Variants of an antibody Fv against an AsnC family regulator

The starting design was an antibody Fv of 231 residues that had no reliably defined position on its target, an AsnC family transcriptional regulator from Paraburkholderia. All structures and binding outcomes described here were predicted from modeled interfaces, and none was measured.

Target: MTSQDQDPIGAAPSSLTVRAAAGQLRIIPVWQALGQHAAHAKRIRVHCSRKQDFFEMTVTFESVSPTALTDITRRLSAQPWVVAASLHTAPASPPRGDS

Starting design: VH: QVQLVQSGAEVKKPGASVKVSCKGSGYFSTNDDFHWVRQAPGQRLEWIGEIELLLDITRYNQKFKGRVTLTVDISASTAYMELSSLRSEDTAVYYCARAHVFKNRMVIWGQGTLVTVSS VL: DVVMTQSPLSLPVTPGEPASISCRSSQSMNAPILAKSLNWYLQKPGQSPQLLIYGASNRASGVPDRFSGSGSGTDFTLKISRVEAEDVGVYYCMQGFVIPGTFGQGTKVEIK

Folding the sequences together gives this model.
């Protein structure tokens, strides 16, 4: 690791999960809701289960404002095709430079 | 730190369990993901599951429906896969693989562990 | 589960000649995103798999430039411009976007 690899202080990784009934997941509205923050998405996973009647999309971000993600999650939760939307943030870590 | 060394071959009876270890030559970081993949004789590679250390998320191929458990002991630099209720069709070489959490690819692979399930 | 279908399954090649391997995904859902999770692995005889191409078209570290990947949507291709003896083995495409991640059947490349 070099010093140029350090992340901004206070930003923690987060994942946003959007669940819909099977066949009802709408990827484009999710991407549109991310807006400018879509460029900061680092990993996307889709879990599809017709037997358990859900399609689910999880987007992982390295560093995005918790306030922005909370706002996006709330807006997605309000859409009629969304069964649930949730945000999971990694536990806060001590700043790296406190040695 | 670029090597993963797996535990040795195992011979098991149907109904037993096996726990395969995967030790790294260097430290594990919370940015590491560990994947497990198996290959039955003459068959394609088959993804078993992954454990993502950053957000403490474990994901499984539902084909194994509760028979597989993935864990990581960070202080021992060792990942584990336990497979229970073994059947003869579980006979395979089991691989661990290391990925970076923000990169969707398995870069470092263990040497494989042959598990044979026979009466 | 997303089915990945490779063609051909067996590919005997004369050294110095090109080789081309096709991989097709059973789902076109989110096709532009699928390419980011489309990887190629090579399993040489008696060895563990090794990453060859990631994100459909990016060579992994240490992979010679005679290997190239391309494709979009549901159709992807791995090309070897001039096959060498060390290129023998089984080539697998894999999608890691939809859980569970899934591999193609494998394409066995041999020197004839």

Residues were numbered sequentially along each chain. Each candidate was made from, and compared with, the best design at that point, termed the parent.

The first candidate combined heavy-chain F102N in CDR-H3 with light-chain G96Y in CDR-L3, where neither original residue had assignable contacts. Predicted recognition of the target was poorer than in the parent. The placement stayed uncertain, leaving no structural explanation.

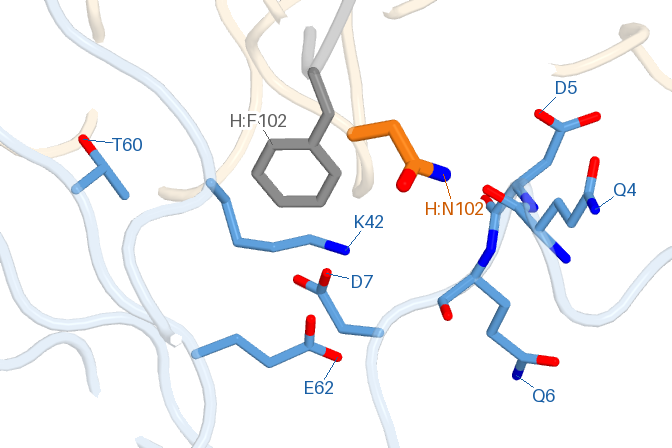
Heavy-chain F102N near target K42, T60 and E62, with the old side chain gray, the new one orange and target residues blue. Dashes in these pictures mark polar contacts in a single prediction; the discussion ignores those that don't recur across predictions.

Light-chain G101F replaced a CDR-L3 glycine whose partners were likewise unknown. In the model, this mutant looked about as good as the parent. The new ring lay against target R45, but the mutation was not kept.

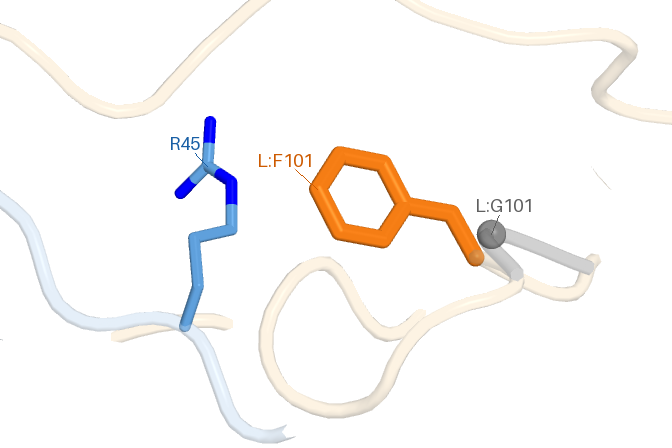
Light-chain G101F beside target R45.

Heavy-chain D33S and I57L altered CDR-H1 and CDR-H2 of the same unplaced parent. Per the model, binding moved downward. No dependable arrangement emerged, and the two effects could not be separated.

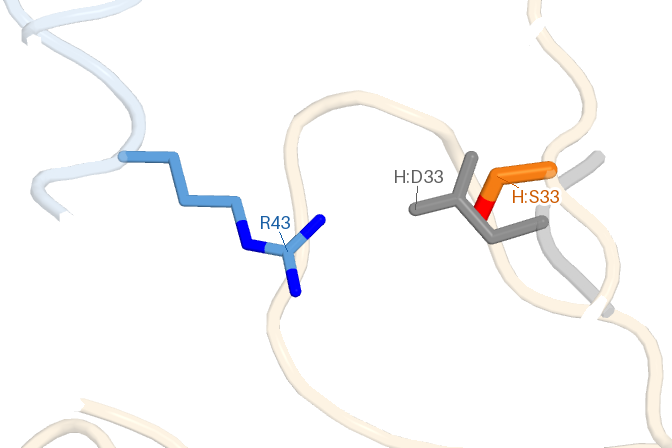
Heavy-chain D33S beside target R43.

Light-chain F97I exchanged a CDR-L3 ring of undefined contacts for a branched aliphatic side chain. The predicted interaction gained strength, and this candidate became the parent. The Fv now had a defined position, with the isoleucine against target I44 and V46 and a hydrogen bond between its backbone and that of V46. The smaller side chain probably let the loop approach this target strand.

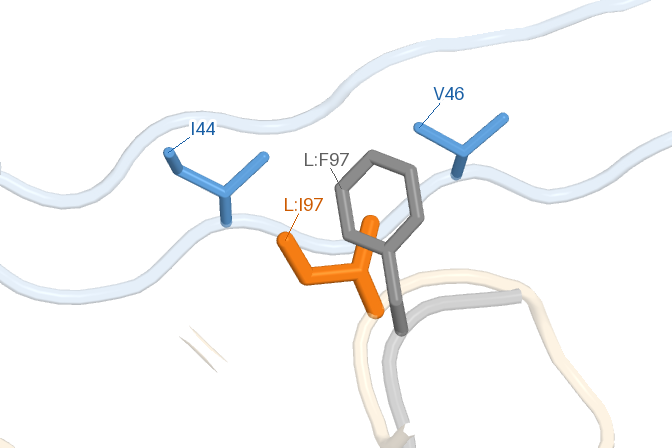
Light-chain F97I with target I44 and V46.

Heavy-chain R59S removed a CDR-H2 arginine that rested on target R45, close to the like charges of both R43 and R45. Following this mutation, predicted binding was reduced. The Fv lost its defined position, suggesting that the long side chain's packing outweighed any repulsion.

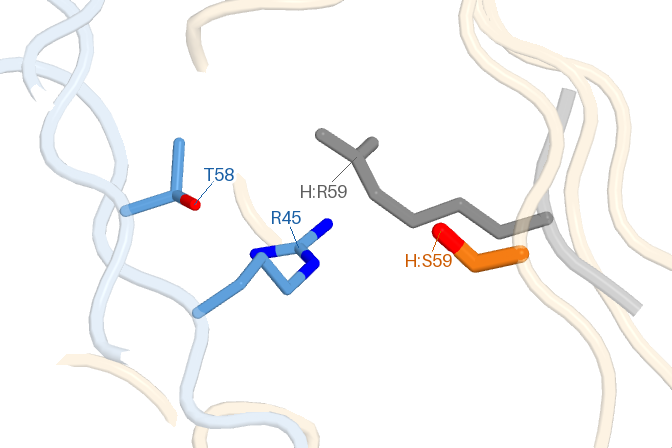
Heavy-chain R59S with target R45 and T58.

Heavy-chain V101I was paired with light-chain A35S. The CDR-H3 valine touched target R43 and hydrogen-bonded to it through the backbone, while the CDR-L1 alanine had no consistent partner. Predicted recognition was about equal to the parent's. The isoleucine still met R43, without the hydrogen bond, and the Fv shifted, parting light-chain M29 from target F55 and light-chain I33 from target I27. The contacts did not explain why these losses were tolerated, and neither mutation was kept.

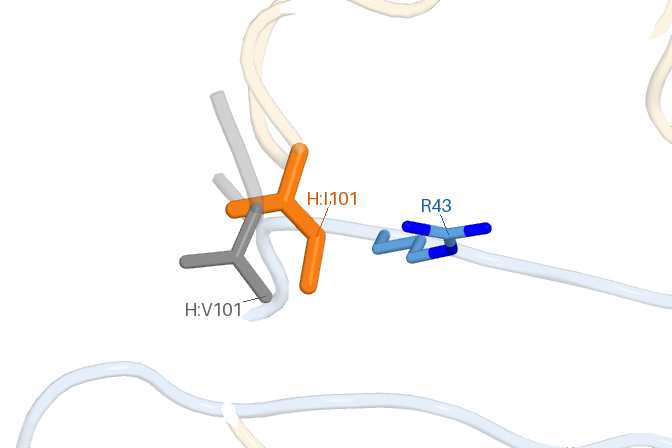
Heavy-chain V101I beside target R43.

Light-chain V98L lengthened a CDR-L3 residue that only grazed target V46 and C48. The mutant looked like a large step backward in the prediction. It could no longer be placed reliably, perhaps because leucine crowded the neighboring backbone pairing.

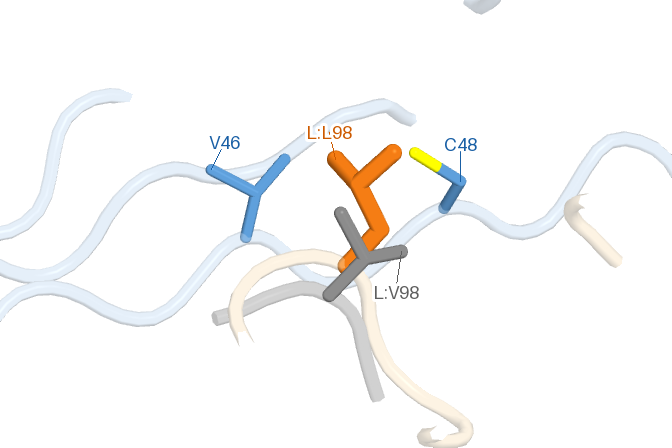
Light-chain V98L with target V46 and C48.

Light-chain P32Y replaced a CDR-L1 proline lying against I28 in a target helix. Modeled binding moved downward. The tyrosine found no lasting partner, and light-chain M29 lost target F55, so the compact, rigid proline may have held the loop in shape.

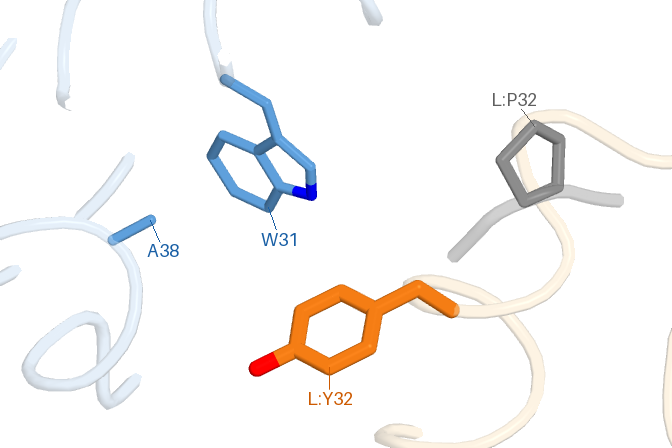
Light-chain P32Y near target W31 and A38, with the parent overlaid on the new pose.

Heavy-chain F102T shrank a CDR-H3 residue that touched target K42 and E62. The computed interaction kept roughly the strength of the parent, which was retained. Threonine held only K42, while heavy-chain D33 gained contact with target R43. A ring thus seemed dispensable here.

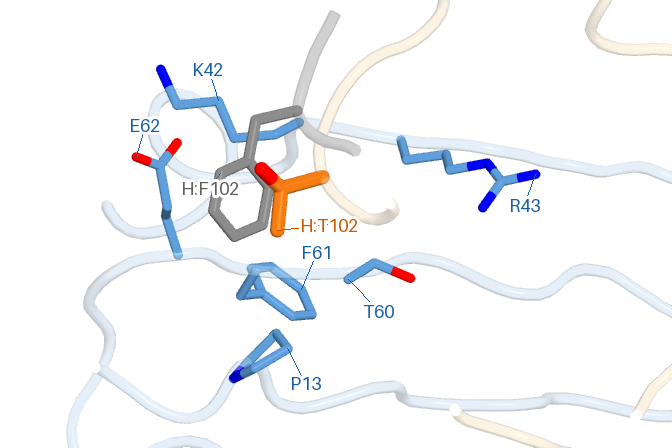
Heavy-chain F102T with target K42, R43 and E62.

Heavy-chain Y27R in CDR-H1 came with light-chain I33R in CDR-L1. The tyrosine had brushed target D98, and the isoleucine had packed against target I27. Following the two mutations, predicted binding was sharply reduced. No dependable placement remained. A charge on the hydrophobic helix surface was a plausible cause, although neither mutation was tested alone.

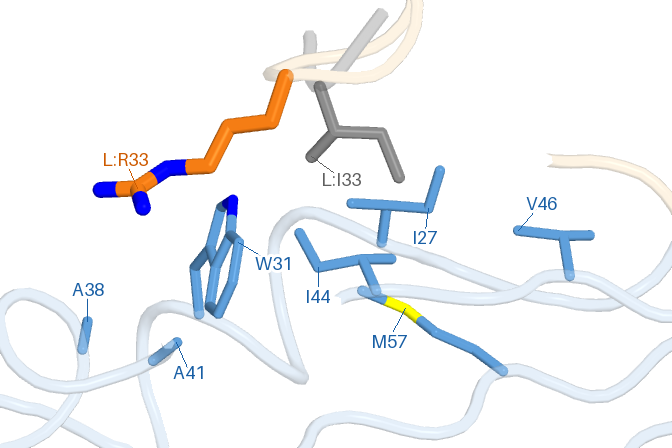
Light-chain I33R among target I27, W31, I44 and M57.

Heavy-chain L55F in CDR-H2 was combined with light-chain K36R in CDR-L1. The leucine touched target H88 and A90, and the lysine target W31 and I44. Predicted recognition was greatly improved, and both mutations were carried forward. Phenylalanine kept the old partners and added target P13, S14, S15 and T60, while arginine added a hydrogen bond to the backbone of target A41. Heavy-chain F102 also reached target T60, and heavy-chain N104 bonded to the target K42 backbone. Broader packing and new hydrogen bonds may both have contributed.

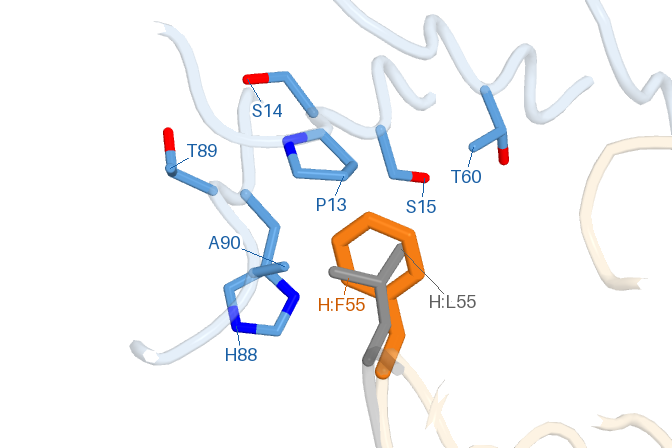
Heavy-chain L55F among target P13, S14, S15, T60, H88 and A90.

Heavy-chain N104D accompanied light-chain I97L. The CDR-H3 asparagine hydrogen-bonded to target R45 and the K42 backbone, and the isoleucine packed and paired with target V46. The mutant looked like an improvement in the model and became the parent. Aspartate lay against target R43 and formed a salt bridge with R45, although heavy-chain E50 lost its bridge to R43. Leucine preserved the V46 contacts and also reached target I44. Either charge pairing or better aliphatic fit could have accounted for the gain.

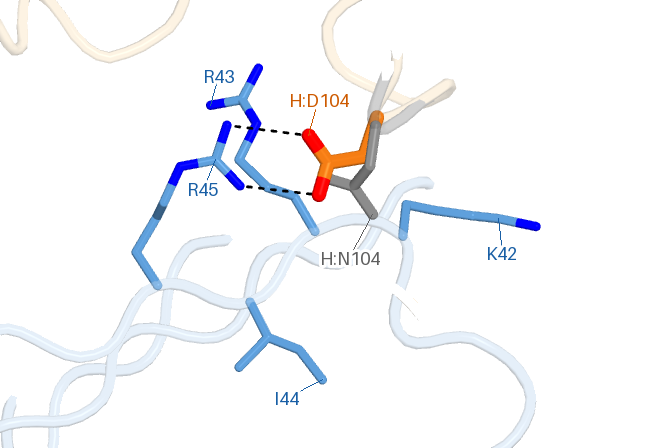
Heavy-chain N104D along target K42, R43, I44 and R45.

Light-chain N30F and G101F replaced a CDR-L1 asparagine touching target I27 and a CDR-L3 glycine with no stable partner. Per the model, binding moved upward, and both were kept. Light-chain F30 met target V46 and C48, and light-chain F101 covered target R45. Among other rearrangements, heavy-chain D104 gained a salt bridge to target R43, while light-chain G96 lost a backbone hydrogen bond to R45. The earlier neutral result for G101F pointed toward hydrophobic packing by F30, but the parent had since changed, so the credit remained uncertain.

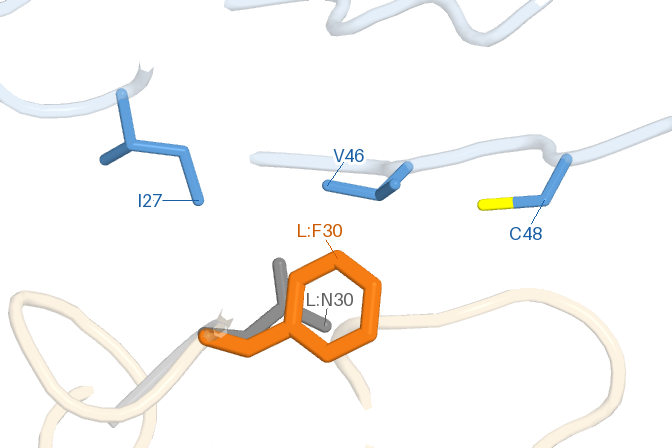
Light-chain N30F with target I27, V46 and C48.

Heavy-chain F102H and light-chain L97W changed a ring touching target P13, K42 and E62 and a leucine touching target I44 and V46. The predicted interaction lost much of its strength. Histidine hydrogen-bonded to E62 but gave up the other partners, and tryptophan kept V46 but lost I44. The Fv shifted, drawing light-chain M29 off target L25 and F55. Excess bulk at light-chain 97 would agree with the F97I result, though the histidine might have shared responsibility.

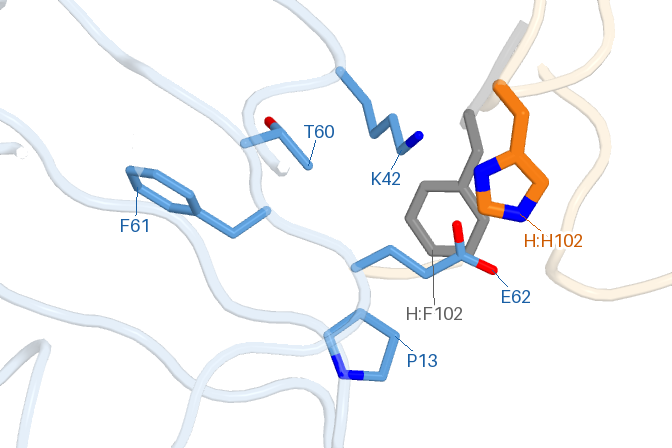
Heavy-chain F102H with target P13, K42 and E62.

Heavy-chain V101W enlarged the valine resting on target R43. Following this mutation, computed binding was essentially unaltered, and the parent stood. Tryptophan spread over target P13, K42, T60, F61 and E62, but heavy-chain F102 lost P13 and E62, and heavy-chain D104 lost its bridge to R43. The new ring apparently gained its contacts at its neighbors' expense.

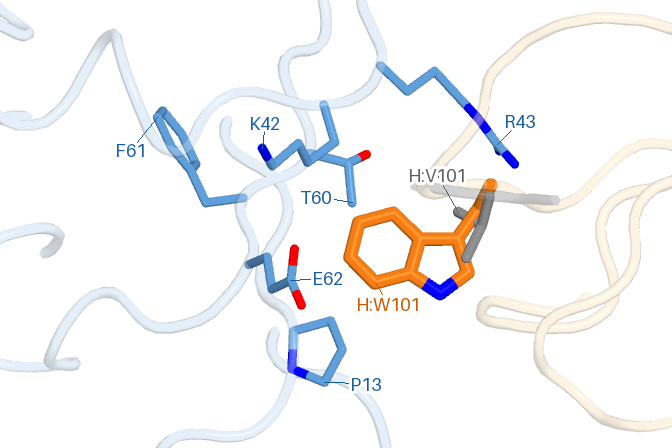
Heavy-chain V101W among target P13, K42, R43, T60, F61 and E62.

Heavy-chain F55L and D104Y replaced the ring spanning target P13 to S15, T60 and A90, and the aspartate bridging target R43 and R45. Predicted recognition was far poorer than in the parent. Leucine reached only target H88 and A90, while tyrosine touched target K42 and R43 and bonded to the K42 backbone. Narrower packing and the missing salt bridges probably both mattered.

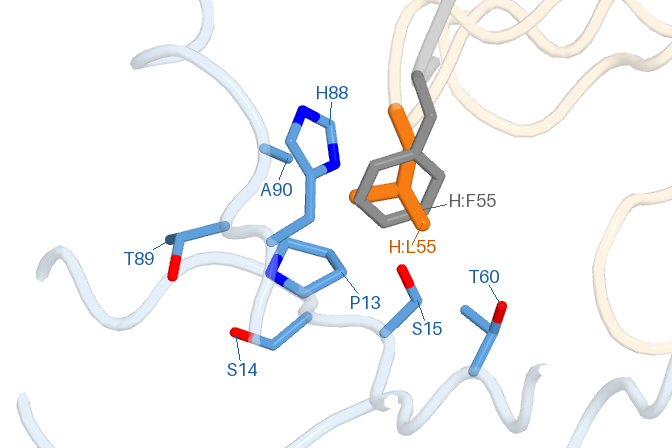
Heavy-chain F55L among target P13, S15, T60, H88 and A90.

The best design overall was therefore the thirteenth candidate, which carried heavy-chain L55F and N104D and light-chain N30F, K36R, F97L and G101F. It had a confidently modeled interface and was predicted to bind far better than the starting design.

Best design: VH: QVQLVQSGAEVKKPGASVKVSCKGSGYFSTNDDFHWVRQAPGQRLEWIGEIELLFDITRYNQKFKGRVTLTVDISASTAYMELSSLRSEDTAVYYCARAHVFKDRMVIWGQGTLVTVSS VL: DVVMTQSPLSLPVTPGEPASISCRSSQSMFAPILARSLNWYLQKPGQSPQLLIYGASNRASGVPDRFSGSGSGTDFTLKISRVEAEDVGVYYCMQGLVIPFTFGQGTKVEIK

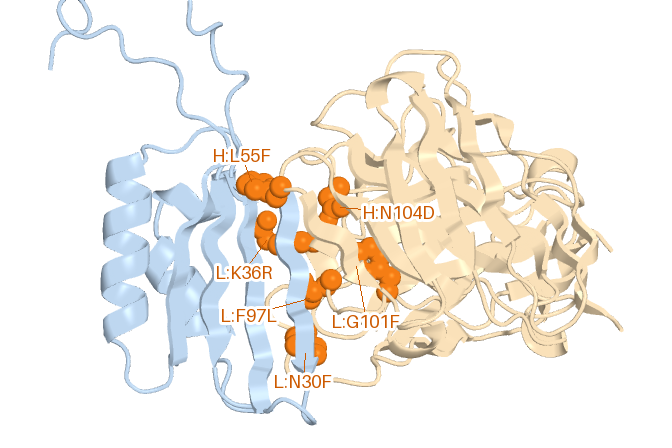
The whole final complex, with the target pale blue, the binder pale orange and side chains differing from the start as orange spheres.

Taken together, the predictions favored a binder built around the target strand from K42 to V46. Target R43 and R45 were met by acidic heavy-chain D33, E50, E52 and D104, with heavy-chain R59 and light-chain F101 packed against R45. Target V46 paired with the backbone of light-chain L97 and I99, where the preferred side chains were isoleucine or leucine at 97 and valine at 98. On the flanks, the better designs placed phenylalanine at heavy-chain 55 and light-chain 30, and set light-chain P32, I33 and R36 against the helical target residues I27, I28 and W31, although several of these preferences rested on paired mutations.

The predictions disfavored aromatic bulk at light-chain 97, leucine at light-chain 98, tyrosine in place of light-chain P32, shortening of heavy-chain R59 and, less certainly, a charge at light-chain 33. Larger side chains at heavy-chain 101 brought no predicted benefit, even when they touched more of the target.